Q: The target is YcfA: MKSISGKEFAKILEQNGWQLLRINGSHHIYGKPNNPARISVPIHGNQALKPGLLRYFLKVANLTDNDL

The starting nanobody, numbered sequentially along its chain, is: QVQLQESGGGLVQPGGSLRLSCTASESIFSASEVGWYRQISGKERELVARINMRTGKTDYSDSVKGRFTITRDNTKNTVYLQMNSLKRGDTAVYYCNARYEFQGFFLEIWGQGTQVTVSS

Modelled complex:
Amino acid sequence: MKSISGKEFAKILEQNGWQLLRINGSHHIYGKPNNPARISVPIHGNQALKPGLLRYFLKVANLTDNDL
Amino acid sequence: QVQLQESGGGLVQPGGSLRLSCTASESIFSASEVGWYRQISGKERELVARINMRTGKTDYSDSVKGRFTITRDNTKNTVYLQMNSLKRGDTAVYYCNARYEFQGFFLEIWGQGTQVTVSS
């Protein structure tokens, strides 16, 4: 499993029913009906979800490696 | 999945006390901030109290200052809200909220809420 950028992760979220709720500077904030989480994703810059964190964010979003 | 579990709500007489607890199901990321919010019927959810998990700094809404105290037990992944001198106006569903920060990514999790009812 490799690191995924904020931009790449945002696309995965959108493909899986997560909606862009608002933009706050360089961060895009996502939510999904019936999910208590809100995920703020940096769209520009060098930040990436490394494998450990990526696995965690996938779990929070009710996604698996198959959704990558 | 990370989940927040609130407990400690219930029915209490005016002037009484309750202690709410908020426990996270996983301790894989240190939360940067934990807060209690409440929703009074017919109103928007409002901040009650919050604590910066790195510094311990607290912040309270004016309506609860001097009556409510937020504390933490990092070893149990739990944050408490001690509510004293309760008033009928404190009747609400109380929600726990945790914010996690990871190098440019943020995660915010809400609990399902616990009812507090102040009535004689």

All structures and binding changes here come from computation, not from laboratory measurement.

The first candidate is Y100L, in CDR3, where the binder's Tyr100 has no steady target contact. Claim: it binds about as well as the starting design. True or false?

A: False; it is predicted to bind far better and becomes the incumbent. Leu100 packs against the target's Leu53, Tyr56 and Phe57. A compact, branched side chain probably fits this hydrophobic helix face better than tyrosine does.

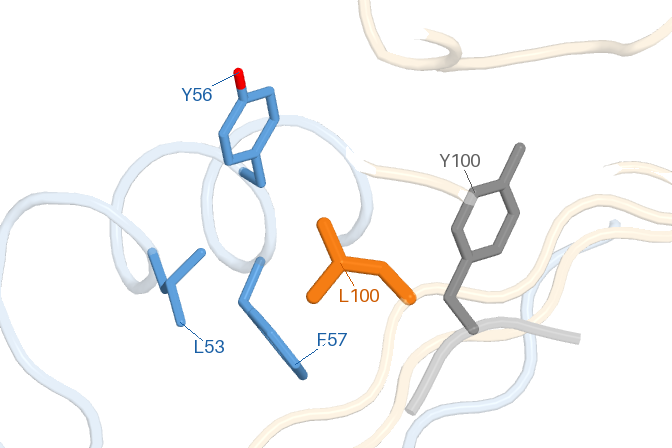
Y100L beside the target's Leu53, Tyr56 and Phe57, with the old side chain gray, the new one orange and target residues blue. The close-ups each come from a single predicted structure, whose polar contacts are dashed; the text follows the consensus of the predictions, so the two can differ.

Q: The binder's Glu33, in CDR1, has no steady contact, while Phe106, in CDR3, packs on the target's Ser40 and shares a backbone hydrogen bond with it. Is binding worse or better with E33S/F106T?

A: Neither; predicted binding is about unchanged, so the incumbent stays. Ser33 makes no steady contact either. Thr106 loses the packing but keeps the backbone bond, which needs no ring.

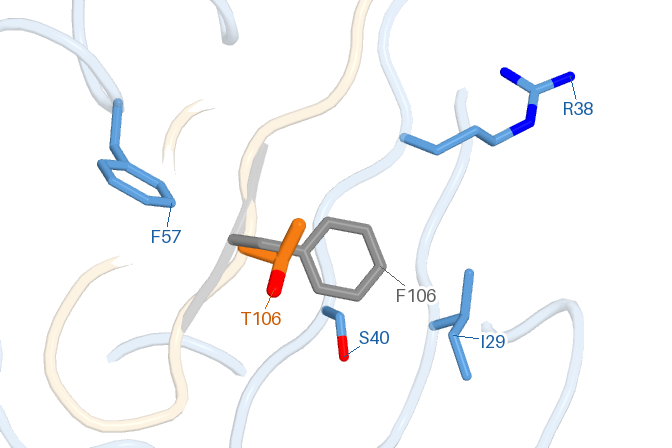
F106T near the target's Arg38, Ser40 and Phe57.

Q: Along with Phe106, take CDR3's Ile109, which rests on the target's Pro36, Ala37 and Val60. Does F106M/I109K weaken binding?

A: Yes, severely in the prediction, and no reliable complex emerges. A charge on that nonpolar patch is a plausible cause, though methionine may contribute.

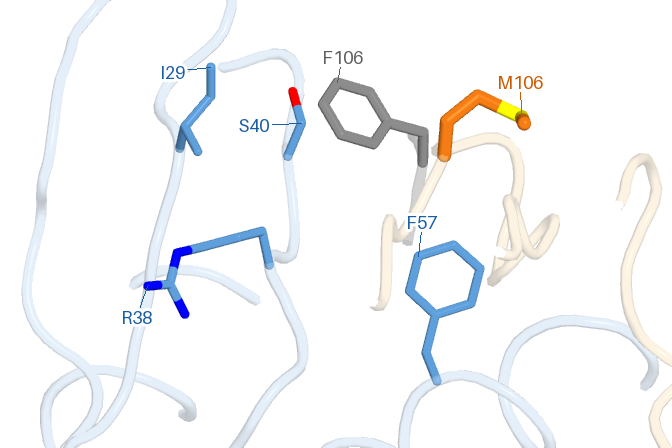
F106M overlaid on the incumbent's pose, near the target's Arg38, Ser40 and Phe57.

Q: Statement: F106T alone, removing the ring that lies on the target's Ser40, would impair recognition. True?

A: True, predicted recognition is impaired. The backbone bond survives, but the Ser40 packing goes, and the binder's Phe105 and Leu107 lose contacts too. Since the pairing with E33S is neutral, the cost seems to depend on context.

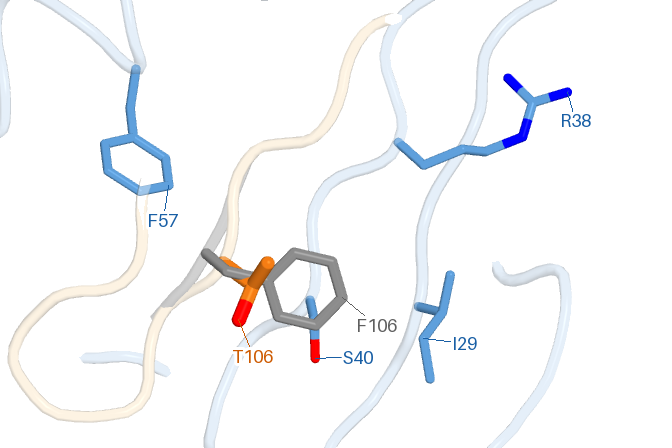
F106T near the target's Arg38, Ser40 and Phe57.

Q: CDR1's Glu26 lies against the target's Lys59, and the binder's Ile109 against Pro36, Ala37 and Val60. Does E26L/I109V strengthen or weaken the complex?

A: It greatly weakens the modelled complex. Leu26 still touches Lys59 but offers no opposite charge, and the shorter Val109 misses Val60. Either loss could matter.

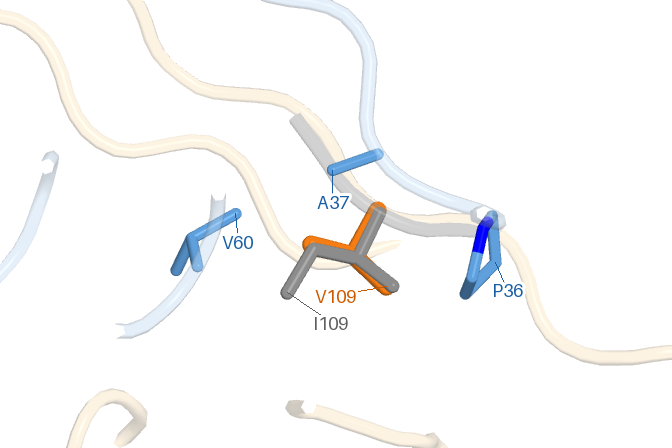
I109V beside the target's Pro36, Ala37 and Val60.

Q: In CDR3, Phe105 fills a target pocket lined by Ser5, Gly6, Val41, Pro42, Gln47, Ala48, Leu49 and Phe57. The binder's Leu107 touches the target's Tyr56, Phe57 and Val60. Claim: F105I/L107F binds about as well as the incumbent. True or false?

A: False; it is predicted to bind far worse, with no dependable pose. Isoleucine may underfill the pocket, or the new ring may crowd its neighbors.

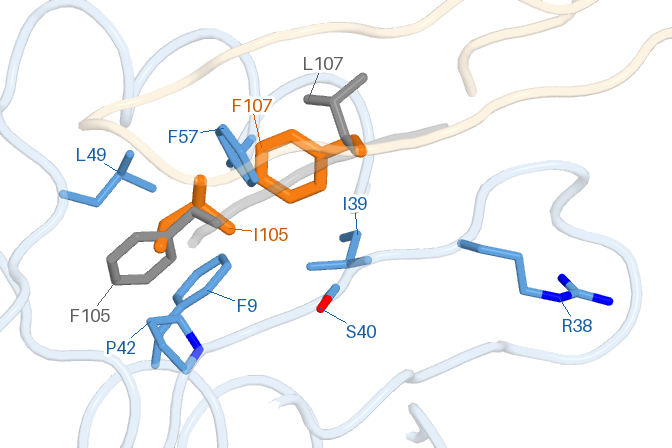
F105I/L107F overlaid on the incumbent's pose, near the target's Phe9, Pro42, Leu49 and Phe57.

Q: Next to the pocket-filling Phe105, the binder's Gly104 hydrogen-bonds through its backbone to the target's His27. Is binding worse or better with G104T/F105W?

A: Worse, as predicted. Thr104 keeps the bond, and Trp105 reaches the target's Phe9 but loses Gln47 and Ala48. The larger ring may sit awkwardly, or the loop may need glycine's flexibility.

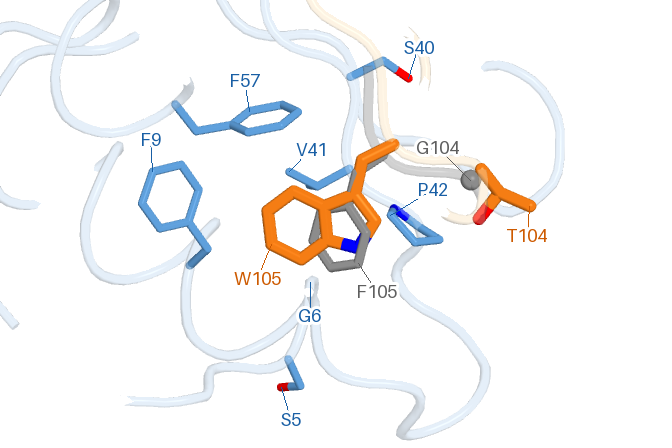
G104T/F105W near the target's Gly6, Phe9, Pro42 and Phe57.

Q: CDR1's Ser27 only grazes the target's Tyr56 and Lys59, while the binder's Leu107 packs on Tyr56, Phe57 and Val60. Does S27W/L107I weaken binding?

A: Yes, by a wide predicted margin. Trp27 finds no steady partner, and Ile107 loses Tyr56. Branching closer to the backbone may spoil the fit, but tryptophan could share the blame.

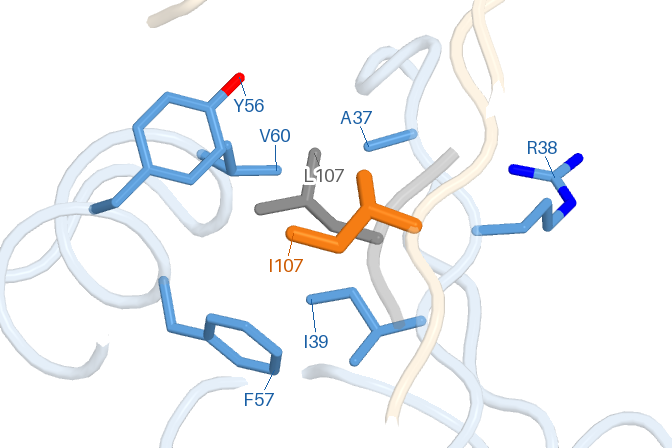
L107I near the target's Tyr56, Phe57 and Val60.

Q: CDR3's Glu108 pairs backbone to backbone with the target's Arg38. Statement: F105H/E108D, changing it and the pocket residue, would impair recognition. True?

A: True; predicted recognition falls sharply, leaving no trustworthy pose. Polar histidine probably suits the largely nonpolar pocket poorly, and aspartate tends to disfavor strand pairing.

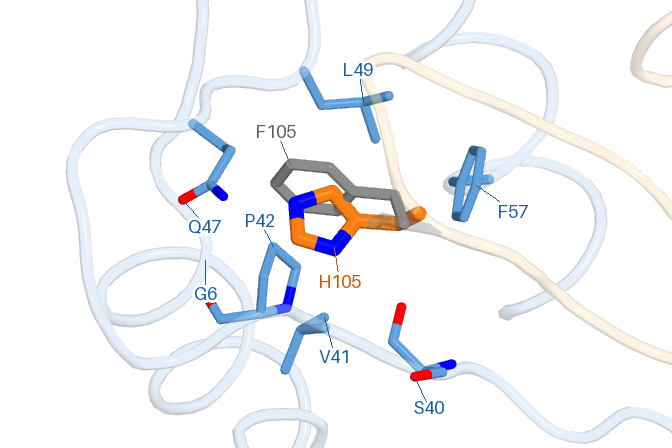
F105H overlaid on the incumbent's pose, near the target's Val41, Pro42, Leu49 and Phe57.

Q: CDR3's Phe102 rests on the target's Leu53. Does F102A strengthen or weaken the complex?

A: It does neither in the model, so the incumbent stays. Ala102 still touches Leu53, suggesting that the ring adds little.

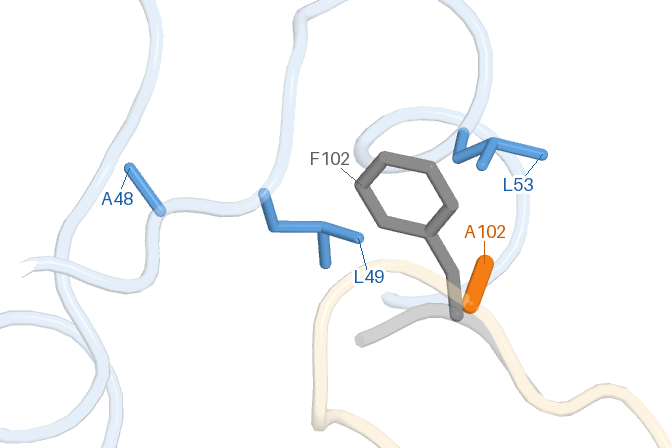
F102A near the target's Ala48, Leu49 and Leu53.

Q: The binder's Leu100 covers the target's Leu53, Tyr56 and Phe57, and Ile109 covers Pro36, Ala37 and Val60. Claim: L100D/I109V binds about as well as the incumbent. True or false?

A: False; predicted binding is far worse, and the placement is uncertain. Burying aspartate against hydrophobic residues is likely costly, though I109V also appears in an earlier losing pair.

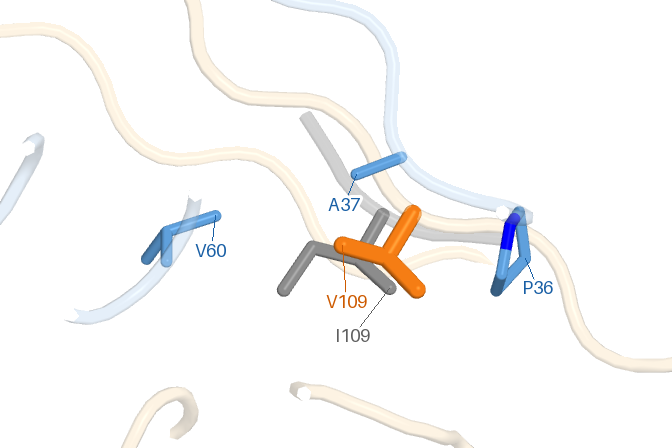
I109V near the target's Pro36, Ala37 and Val60.

Q: CDR1's Ser30 just brushes the target's Tyr56, and CDR3's Gln103 only skims Pro42 and Gln47. Is binding worse or better with S30I/Q103N?

A: Better in the prediction, and this becomes the incumbent. Ile30 packs on Tyr56, while Asn103 packs on Gln47 and hydrogen-bonds to the backbone of the target's Ala48. Both plausibly firm up marginal contacts, but their shares cannot be separated.

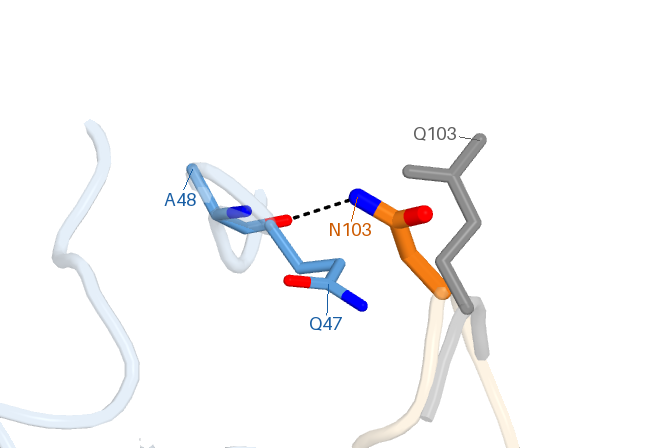
Q103N beside the target's Gln47 and Ala48.

Q: The binder's Gly104 still bonds to the target's His27, and Phe106 bonds to and packs on Ser40. Does G104I/F106H weaken binding?

A: Yes, predicted binding drops steeply, without a credible pose. A branched side chain replacing glycine may strain the loop, though histidine's part is unresolved.

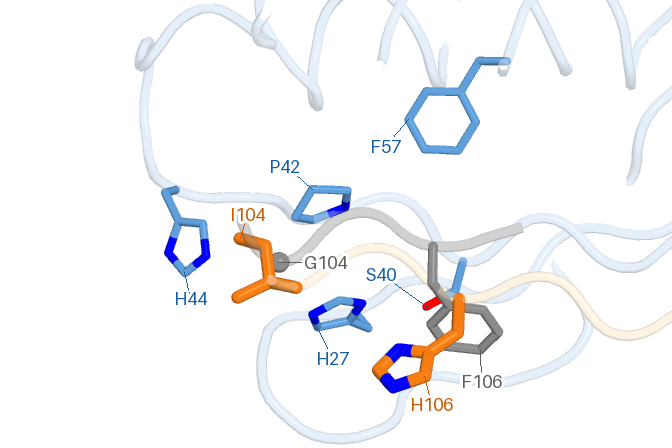
G104I/F106H near the target's His27, Ser40 and Pro42.

Q: The binder's Ser27 remains at the fringe of the target's Tyr56 and Lys59, with Phe105 in the pocket. Statement: S27Y/F105P would impair recognition. True?

A: True, heavily so in the model, which yields no convincing arrangement. Proline would leave much of the pocket empty and constrain the backbone; tyrosine's effect is unknown.

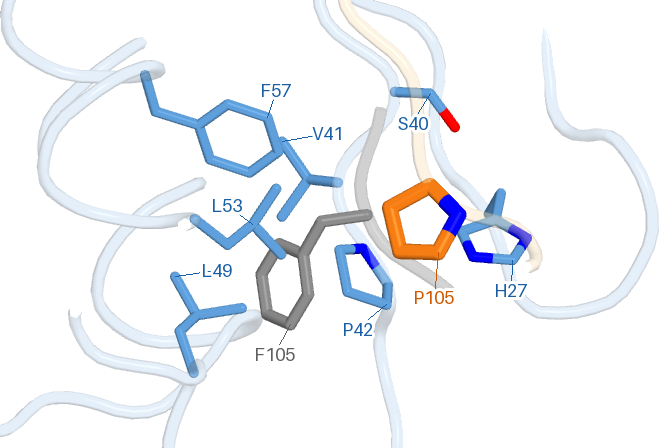
F105P near the target's Val41, Pro42, Leu49 and Phe57.

Q: The binder's Phe102 now touches the target's Leu49, Lys50 and Leu53, and Phe106 still lies on Ser40. Does F102A/F106T strengthen or weaken the complex?

A: It strengthens the predicted complex and becomes the incumbent. Ala102 retains Leu53, Thr106 retains the backbone bond, and Phe105 now reaches the target's Phe9. Neither mutation helps alone before S30I/Q103N, so the gain may reflect their combination or the new background, perhaps letting the loop settle deeper.

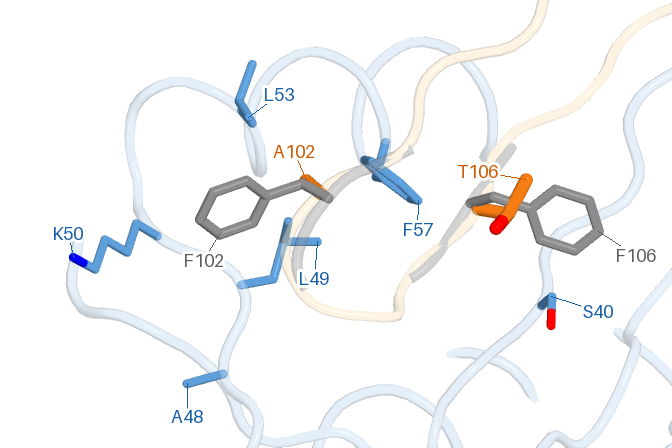
F102A/F106T near the target's Ser40, Leu49, Lys50 and Leu53.

Q: CDR2's Met53 and Arg54 have no steady target contact. Claim: M53L/R54K binds about as well as the incumbent. True or false?

A: False; it is predicted to bind worse. Neither new residue engages the target, so direct contacts offer no explanation. The binder's Ile28 and Ala31 lose the target's Tyr56, hinting at a shift in CDR1.

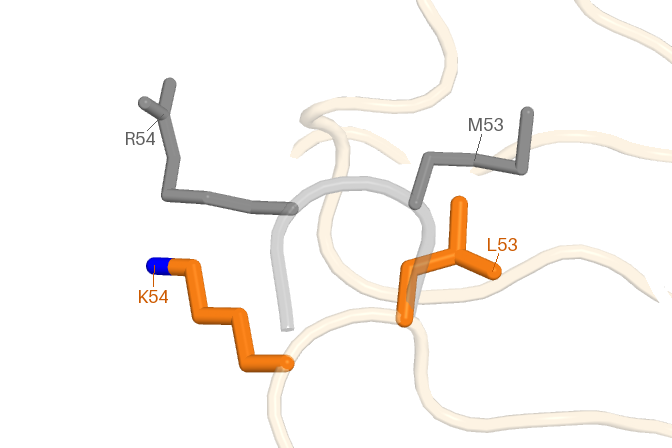
M53L/R54K, with no target residue close enough to draw.

Q: The binder's Phe105 occupies the pocket, now including the target's Phe9, and Glu108 pairs with Arg38's backbone. Is binding worse or better with F105Y/E108I?

A: Far worse by prediction, with no well-defined pose. The pocket may not accommodate a hydroxyl, or losing a negative charge near Arg38 may hurt.

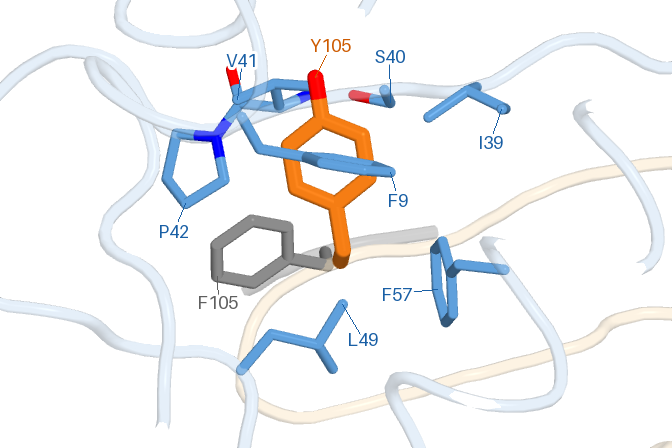
F105Y overlaid on the incumbent's pose, near the target's Phe9, Val41, Leu49 and Phe57.

Q: The binder's Thr106 holds the target's Ser40 only through the backbone. Does T106I weaken binding?

A: No, predicted binding looks about the same, and the incumbent stays. Ile106 keeps the bond and adds packing on Ser40, which apparently gains little here.

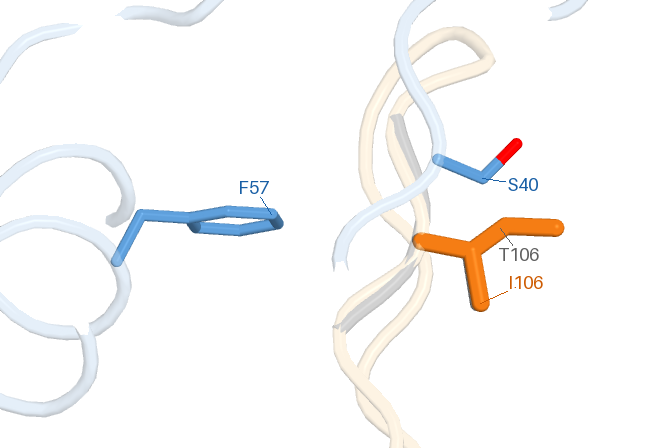
T106I near the target's Ser40 and Phe57.

Q: CDR1's Val34 makes no steady contact with the target. Statement: V34M would impair recognition. True?

A: True, predicted recognition suffers. Met34 has no steady contact either, but the binder's Ala31 loses the target's Tyr56. The longer side chain may disturb the loop's support, though the contacts do not settle it.

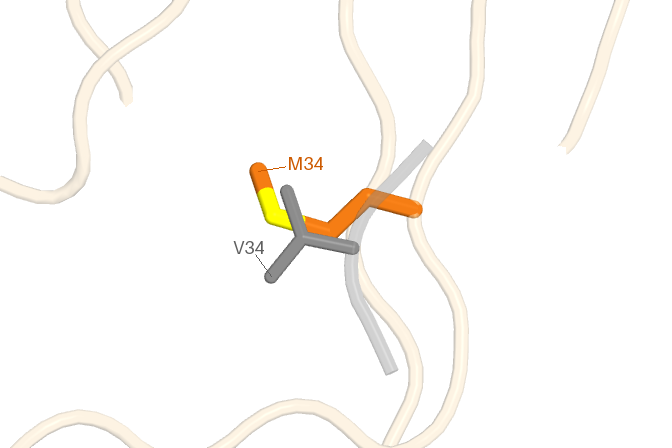
V34M, with no target residue close enough to draw.

Q: Which design is best overall?

A: The one carrying S30I/Y100L/F102A/Q103N/F106T. It is predicted to bind far better than the start, with a confidently modelled interface.

Its sequence is: QVQLQESGGGLVQPGGSLRLSCTASESIFIASEVGWYRQISGKERELVARINMRTGKTDYSDSVKGRFTITRDNTKNTVYLQMNSLKRGDTAVYYCNARLEANGFTLEIWGQGTQVTVSS

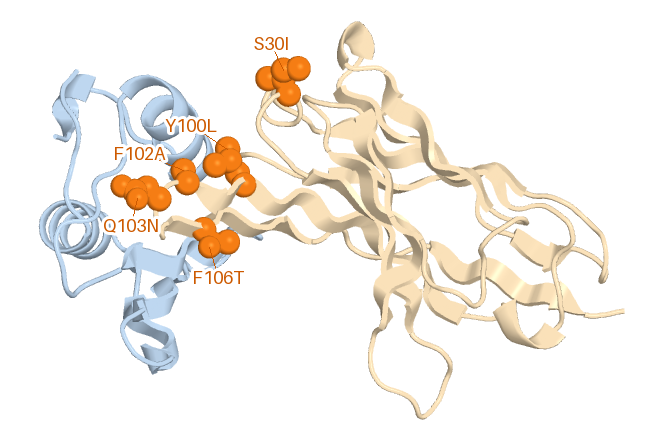
The final complex, with the target pale blue, the binder pale orange and side chains that differ from the start as orange spheres.

Q: What does YcfA want from a binder?

A: The predictions favor a CDR3 whose backbone pairs with the target's Arg38 and Ser40 through positions 108 and 106, with Phe105 in the neighboring pocket and Gly104 beside His27. Every candidate replacing Phe105 or Gly104 fares worse, although each carries a second mutation.

They also favor aliphatic side chains on the hydrophobic surface around the target's Tyr56, Phe57 and Val60: the binder's Leu100, the clearest single gain, along with Leu107, Ile109 and Ile30. At the pocket's rim, Asn103 bonds to the target's Ala48. Alanine suffices at binder position 102, and threonine or isoleucine serves at 106 in the final background.

The predictions argue against charges at binder positions 100 and 109, shortening Ile109, and possibly large rings at 27. Residues without target contact, such as the binder's Val34 and its CDR2 pair, are not necessarily free to change.